# Design review: a nanobody against a halobacterial DUF6908 protein

Target, a DUF6908 domain-containing protein from Halobacteria (possibly one domain of it): MNVVREILRAMNIESIDELDINDPVTITVQGYDDLTIERIADCQVSVAHHYVQRGDLMCDPEVVFAIDDDQWIPIEYTQHPLVHKYDKTGLDIDAFLKRWNTNLRNQGFLRAARNNCNRSE

Starting binder, a nanobody (VHH): QVQLVETGGGLVQAGGSLRLSCAASGNNFEDLIMGWFRQAPGKQRELVAAITDDGLRNYADSVKGRFTISRDNTKGSVYLQMNSLKPEDTAVYYCAARDPDFGQRPKLYWGRGTQVTVSS

The site spans strands, loops and helices of the target. The binder's CDR1, CDR2 and framework gather around target Leu82 and Val83, and CDR2 extends to the helical residues Ala95, Phe96 and Arg99. CDR3 meets target Asp60, Pro61, Phe96 and Trp100, along with the loop carrying Tyr32 and Asp33.

Residues are numbered sequentially along each chain, without an antibody numbering scheme. All structures and binding effects are computed, and would need to be confirmed by experiment. Each design is built on the best design so far and compared with it, and substitutions are carried forward only where stated.

## p.Asp53Asn + p.Arg57Tyr

The CDR2 pair p.Asp53Asn + p.Arg57Tyr leaves predicted binding unchanged. Binder Asp53 forms a salt bridge with target Arg99, which neutral Asn only grazes. Position 57 hydrogen-bonds to target Lys85 through its backbone, so Tyr can keep that bond. Nearby, binder Leu56 shifts from target Lys85 to Ile93, and binder Asn58 loses its hydrogen bond to the target Leu82 backbone. The salt bridge may be dispensable, although the second substitution could mask its loss.

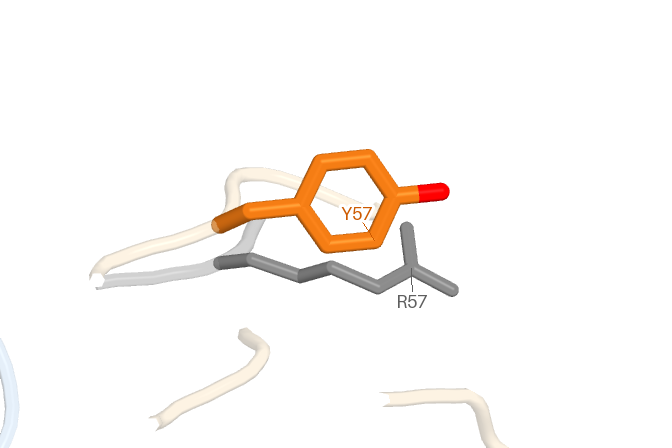
Close-up of p.Arg57Tyr, with the old side chain gray and the new one orange; target residues, blue in other close-ups, are too distant to be drawn. In every panel, a dashed line is a polar contact in that particular model; the text goes by what most predictions agree on, which may be fewer bonds.

## p.Thr52Ser

Predicted binding is reduced by p.Thr52Ser in CDR2. Binder Thr52 rests against target Val83, whereas Ser makes no lasting contact. Ser retains the hydroxyl but lacks the methyl group, so the likely cost is a small hydrophobic contact. A new hydrogen bond from binder Arg98 to target Gln79 does not make up the difference.

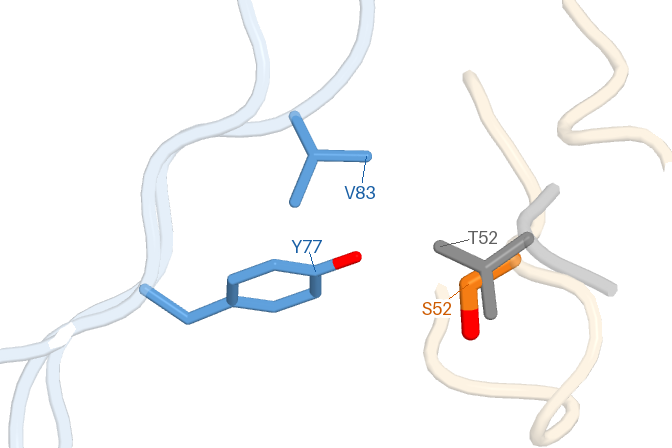
The p.Thr52Ser substitution with target Tyr77 and Val83.

## p.Leu56Phe

With p.Leu56Phe in CDR2, predicted binding stays about the same. Leu touches both target Tyr77 and Lys85, while the larger, flatter Phe keeps only Lys85. The hydrogen bonds from binder Arg57 to target Lys85 and from binder Asn58 to target Leu82 also disappear. The contacts do not explain why these losses are tolerated.

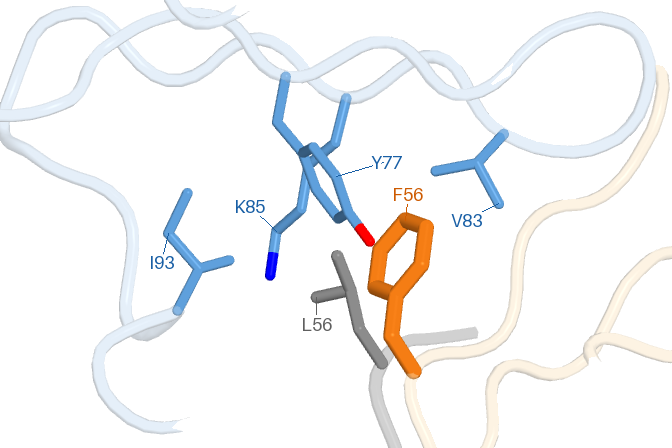
The p.Leu56Phe substitution among target Tyr77, Val83, Lys85 and Ile93.

## p.Ile33Phe + p.Asn58Ser

Combining p.Ile33Phe + p.Asn58Ser reduces predicted binding. In CDR1, Ile33 lies against target Gln79, Leu82 and Val83, and Phe loses Leu82 despite its greater size. In CDR2, the short Ser58 gives up the hydrogen bond to the target Leu82 backbone. Binder Asp54 also loses its bond to the backbone of target Phe96. The ring may fit poorly and disturb its neighbours, but neither substitution can be blamed alone.

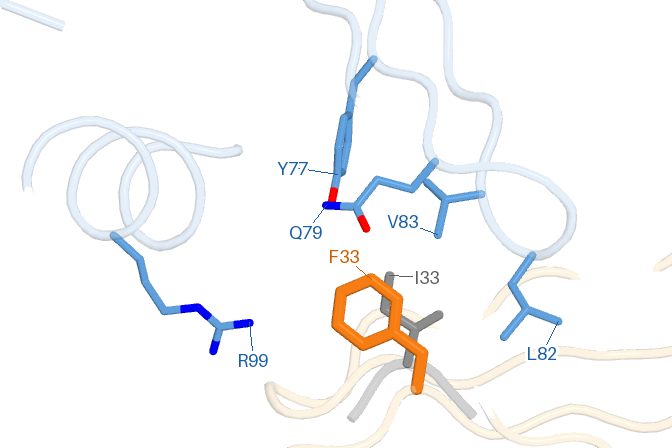
The p.Ile33Phe substitution with target residues including Gln79, Leu82 and Val83.

## p.Pro100Val

The CDR3 substitution p.Pro100Val improves predicted binding and is carried forward. Binder Pro100 has no persistent partner, while Val reaches target Phe96. A branched aliphatic group against an aromatic ring plausibly buries more hydrophobic surface, and removing proline may also let the loop settle differently. The gain comes despite loss of the hydrogen bond between binder Asn58 and the target Leu82 backbone.

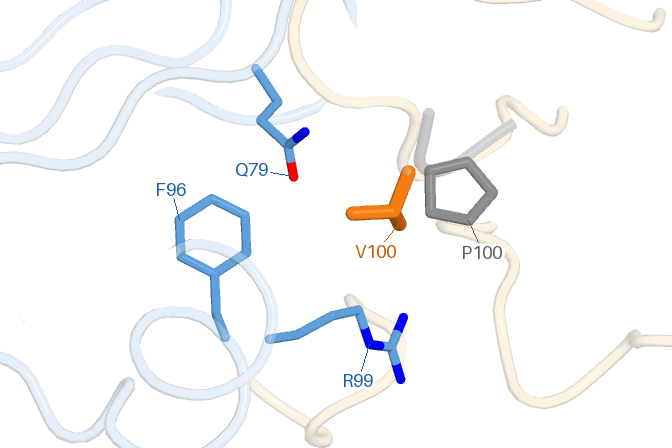
The p.Pro100Val substitution beside target Gln79, Phe96 and Arg99.

## p.Gly103Ala

Introducing p.Gly103Ala into CDR3 reduces predicted binding. Binder Gly103 shares a main-chain hydrogen bond with target Asp33. Ala preserves it and adds contacts with target Tyr32, His49 and Phe109. Nothing in these contacts accounts for the decline, which shows that touching more of the target does not guarantee a better prediction.

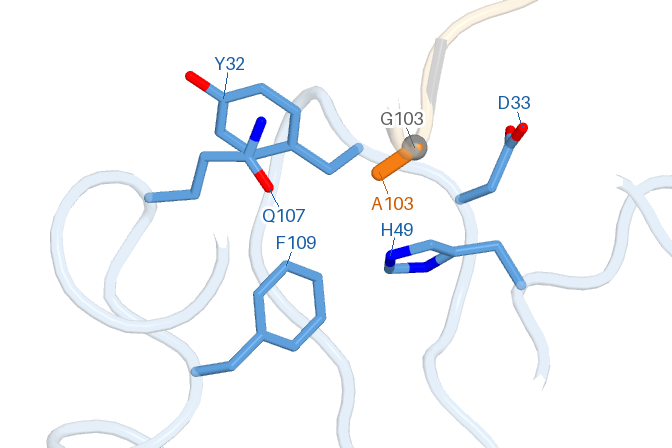
The p.Gly103Ala substitution with target Tyr32, Asp33, His49, Gln107 and Phe109.

## p.Phe102Met

Predicted binding is essentially unchanged by p.Phe102Met in CDR3. Binder Phe102 sits among target Pro61, Phe96, Arg99, Trp100 and Asn103. Met keeps all but Asn103, as well as the backbone hydrogen bond to target Gln107, and binder Val100 picks up target Arg99. This largely hydrophobic patch appears to accept a flexible nonpolar chain as readily as a ring. Phe stays in the best design so far.

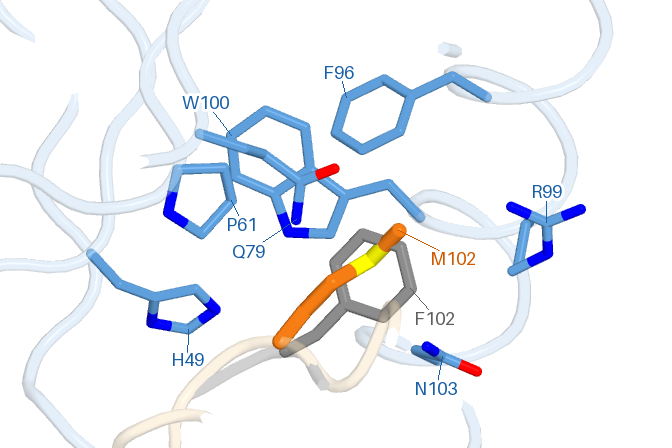
The p.Phe102Met substitution with target residues including Pro61, Phe96, Arg99 and Trp100.

## p.Gly35Met

With p.Gly35Met at the end of CDR1, predicted binding is greatly reduced. Binder Gly35 lies just within reach of target Leu82. The Met design cannot be placed reliably on the target, so there are no new contacts to interpret. A long side chain may crowd Leu82 or disturb the nanobody's own packing, but both ideas are conjecture.

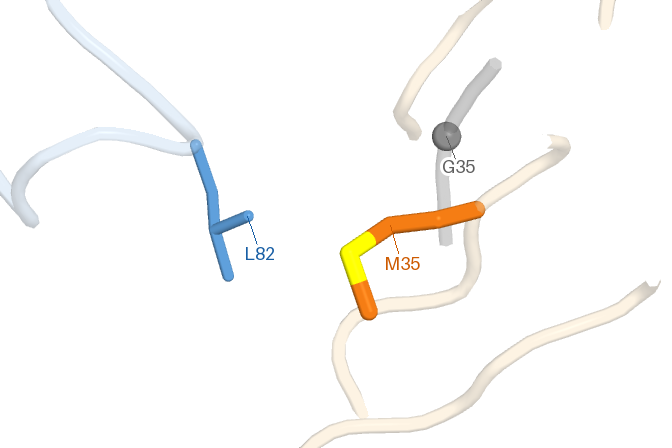
The p.Gly35Met substitution next to target Leu82.

## p.Ile33Thr

Predicted binding is improved by p.Ile33Thr in CDR1, which joins Val100 in the best design so far. Thr keeps the contact with target Leu82, gives up Val83, and replaces simple packing against Gln79 with a hydrogen bond. Its methyl and hydroxyl groups seem well matched to a spot where a leucine adjoins an amide. Elsewhere, binder Asp31 meets target Arg99, and binder Asp54 gains contact with target Ile93 and a hydrogen bond to the Ala95 backbone. Part of the benefit may therefore come from better seating of the surrounding loops.

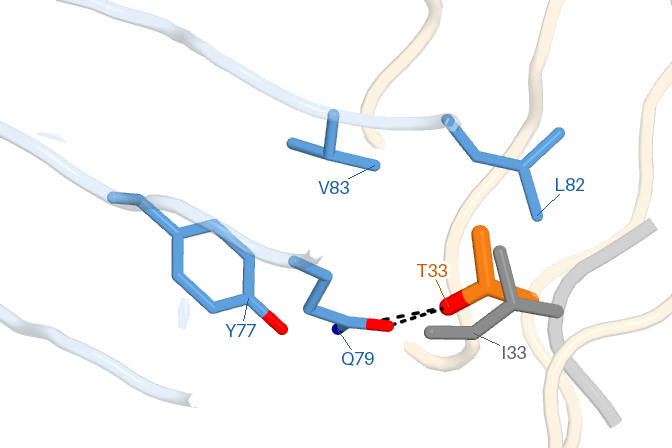
The p.Ile33Thr substitution with target Tyr77, Gln79, Leu82 and Val83.

## p.Gly35Pro + p.Arg105Thr

The pair p.Gly35Pro + p.Arg105Thr makes no appreciable difference to predicted binding. Binder Pro35 makes fuller contact with target Leu82 than Gly does. In CDR3, Thr105 drops the faint contacts of Arg with target Asp33, Tyr51 and Val52. Binder Arg98 gains target Leu82, while binder Phe37 and Leu108 both lose target Pro81, so gains and losses may cancel. In this pairing, position 35 tolerates a compact side chain.

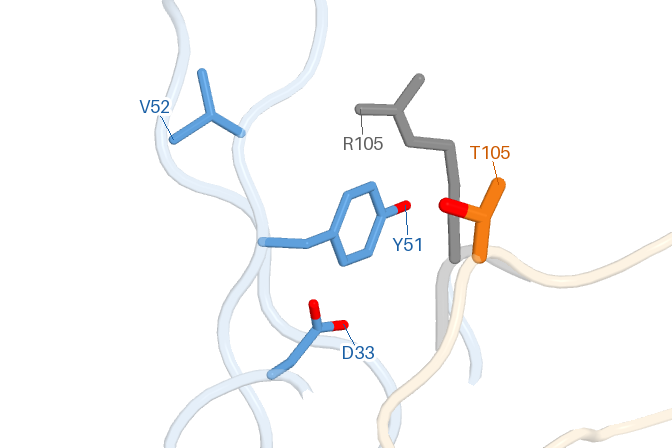
The p.Arg105Thr substitution near target Asp33, Tyr51 and Val52.

## p.Asp54Asn + p.Gly103Asp

Together, p.Asp54Asn + p.Gly103Asp sharply reduce predicted binding. In CDR2, Asp54 touches target Ile93 and Ala95 and hydrogen-bonds to the backbone of Ala95 and Phe96. Asn exchanges all this for a bond to the target Asp92 backbone. In CDR3, Asp103 loses the main-chain bond with target Asp33, possibly through charge repulsion, and binder Phe102 loses its bond to target Gln107. With both loops disturbed, this design alone cannot apportion the cost.

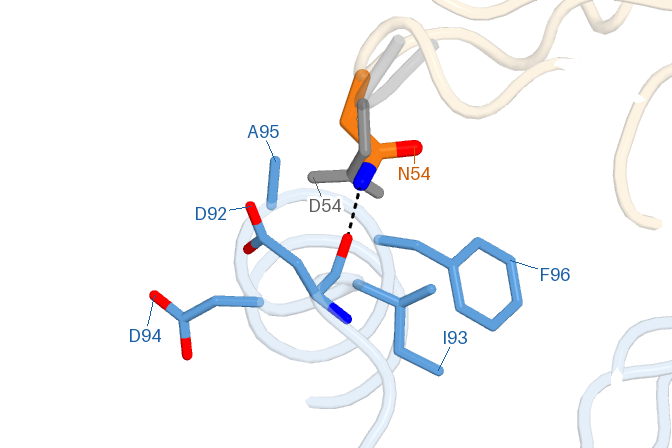
The p.Asp54Asn substitution alongside target Asp92 through Phe96.

## p.Thr52Ile

The substitution p.Thr52Ile reduces predicted binding. Ile contacts target Tyr77 in place of Val83. Further along CDR2, Asp54 loses its hydrogen bonds to the backbone of target Ala95 and Phe96, and binder Arg57 loses its bond to target Lys85. The bulkier side chain probably displaces the loop. Since smaller Ser also fares worse, this position seems to need a close match in size and shape.

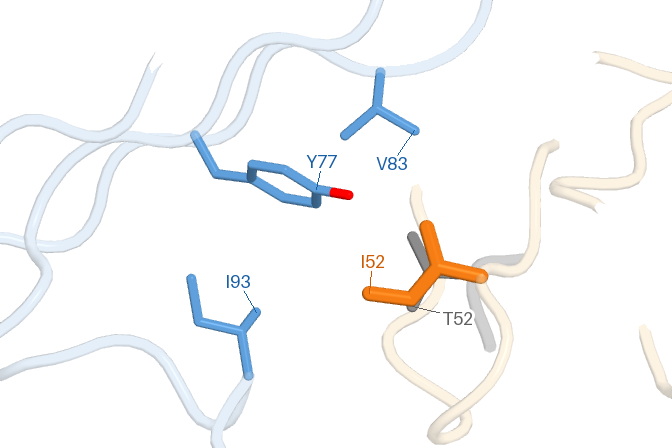
The p.Thr52Ile substitution with target Tyr77, Val83 and Ile93.

## p.Arg98Ala + p.Gly103Asn

Predicted binding is reduced with p.Arg98Ala + p.Gly103Asn, both in CDR3. Truncating binder Arg98 removes a salt bridge with target Asp60, contact with Gln79 and a hydrogen bond to the His80 backbone. The binder's new Asn103 keeps the main-chain bond with target Asp33, lies against Tyr32, and adds hydrogen bonds to His49 and Gln107. Binder Arg105 gains a salt bridge with target Asp33, but binder Phe102 loses several contacts with the target helix. Removing the charge at position 98 is a plausible cause, although it is not tested separately.

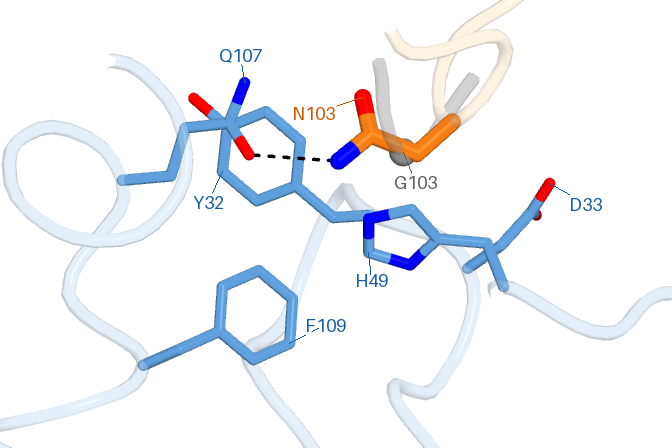
The p.Gly103Asn substitution among target Tyr32, Asp33, His49, Gln107 and Phe109.

## p.Asp54Asn

On its own, p.Asp54Asn greatly reduces predicted binding. Asn only skims target Asp92, Ile93, Ala95 and Phe96, and the hydrogen bonds to the target backbone are gone. Ala95 and Phe96 lie at the start of a helix, where exposed backbone NH groups and the helix dipole generally favor a carboxylate. Binder Asp54 probably caps that helix, a role that appears to outweigh any repulsion from nearby target Asp92. This substitution is enough to account for a drop as large as that of the earlier pair, leaving the effect of p.Gly103Asp unresolved.

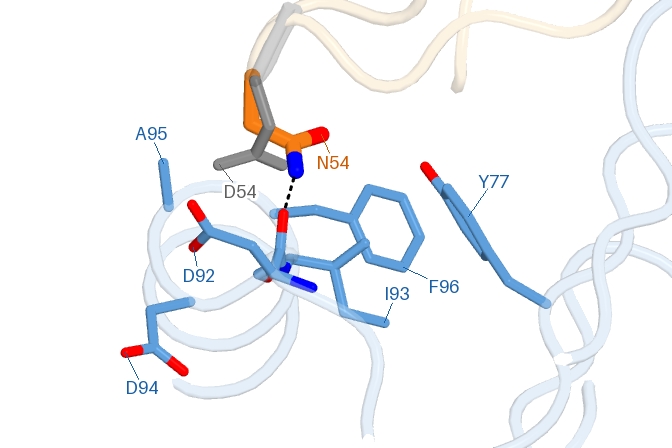
The p.Asp54Asn substitution with target Tyr77 and Asp92 through Phe96.

## p.Glu30Asp

After p.Glu30Asp in CDR1, predicted binding is unchanged. Neither residue makes a sustained contact with the target. Shortening the side chain while keeping its charge presumably alters little at the interface.

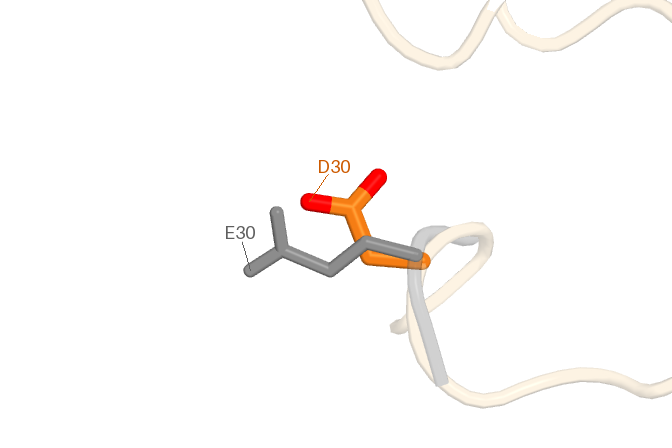
The p.Glu30Asp substitution, with no target residue near enough to draw.

## p.Gly103Phe

The CDR3 substitution p.Gly103Phe leaves predicted binding about level. Phe lies against target Tyr32, Asp33, His49 and Gln107, but forfeits the main-chain bond with Asp33. Other contacts shift too: binder Phe102 trades target Arg99 and Trp100 for Gln79, binder Leu56 leaves target Tyr77, and the binder Asp31 backbone bonds to target Arg99. New packing may offset the losses in an adjusted pose. Because Phe is tolerated, simple lack of space cannot explain the result with Ala.

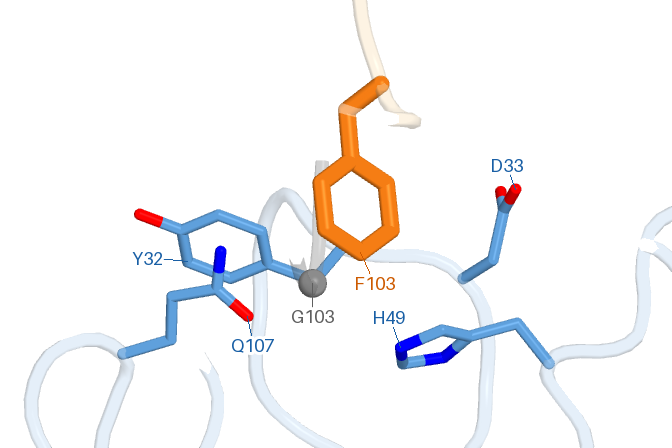
The p.Gly103Phe substitution, with the old binder overlaid on the new pose, beside target Tyr32, Asp33, His49 and Gln107.

## p.Arg98Lys + p.Gln104Arg

The CDR3 pair p.Arg98Lys + p.Gln104Arg improves predicted binding, and both substitutions are carried forward. Binder Lys98 preserves the salt bridge with target Asp60, the Gln79 contact and the bond to the His80 backbone, and now also rests against His80. Binder Arg104 lies against target Tyr32, as Gln does before it. Binder Val100 extends to target Pro61 and Gln79, and the binder Asp31 backbone gains a hydrogen bond to target Arg99. The slimmer Lys may let the loop sit closer, and Arg may suit the aromatic, acidic target loop, but the credit cannot be divided.

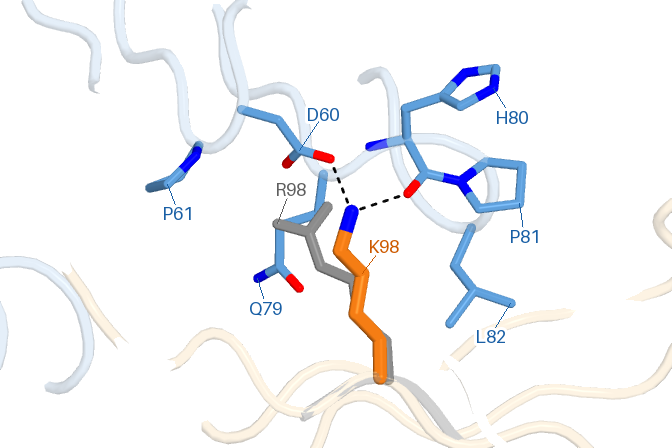
The p.Arg98Lys substitution with target Asp60, Pro61 and Gln79 through Leu82.

## p.Thr52Met + p.Pro106Val

With p.Thr52Met + p.Pro106Val, predicted binding is strongly reduced. In CDR2, Met52 keeps target Val83 and reaches Tyr77, while in CDR3, Val106 loses the contact that Pro makes with target Tyr51. Binder Asp54 draws away from target Asp92 and Ile93, and binder Asp31 loses its packing against target Arg99. Extra bulk at position 52 may again shift CDR2, but losing a loop-stiffening proline could matter as much.

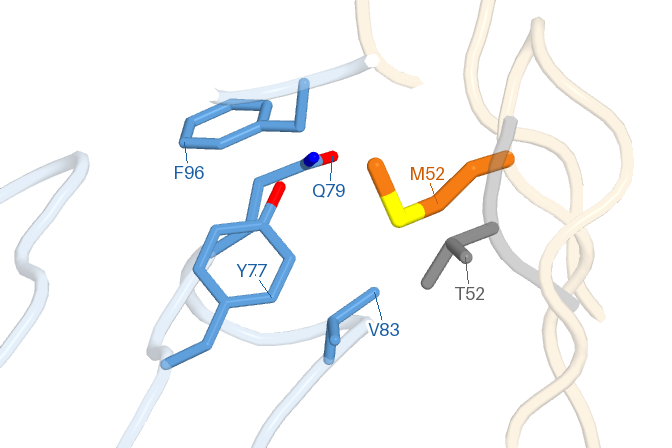
The p.Thr52Met substitution among target Tyr77, Gln79, Val83 and Phe96.

## p.Ile33Thr + p.Arg98Lys + p.Pro100Val + p.Gln104Arg

The best design overall combines these substitutions. Its predicted binding is greatly improved over the starting nanobody, and its interface is modelled with moderate confidence.

Final sequence: QVQLVETGGGLVQAGGSLRLSCAASGNNFEDLTMGWFRQAPGKQRELVAAITDDGLRNYADSVKGRFTISRDNTKGSVYLQMNSLKPEDTAVYYCAAKDVDFGRRPKLYWGRGTQVTVSS

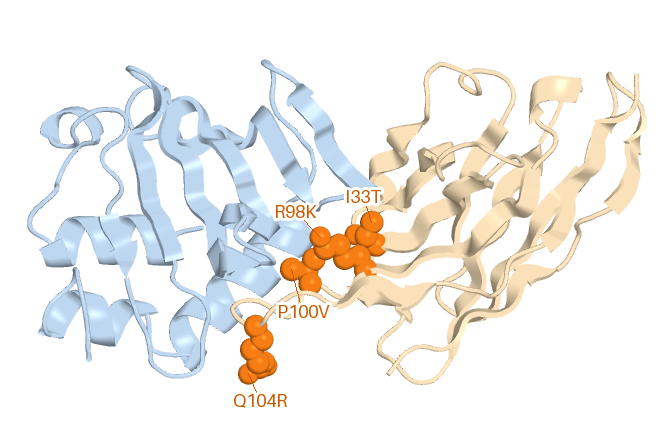
The whole final complex, with the target pale blue, the binder pale orange and the side chains that differ from the start as orange spheres.

## What this target wants from a binder

In CDR2, the predictions most clearly favor Asp at position 54, facing the backbone of target Ala95 and Phe96, and Thr at position 52 against target Val83. In CDR1, they favor small, partly polar Thr33, which bonds to target Gln79 and joins binder Phe37, Leu47 and Ala50 around target Leu82.

In CDR3, they favor hydrophobic side chains facing target Pro61 and Phe96: Val at position 100 and either Phe or Met at 102. A positive residue at binder position 98 opposite target Asp60 also appears useful, best as Lys accompanied by Arg104, although that evidence comes only from paired substitutions. Binder positions 30, 53, 56, 57 and 105 tolerate the replacements tried, some only in pairs, without benefit.

The predictions argue against neutralizing binder Asp54, shrinking or enlarging Thr52, or placing a long side chain such as Met at position 35. Binder Gly103 remains the preferred choice because no design replacing it improves predicted binding, even with added contacts. Keeping binder Pro106 against target Tyr51 is prudent until its contribution is tested alone.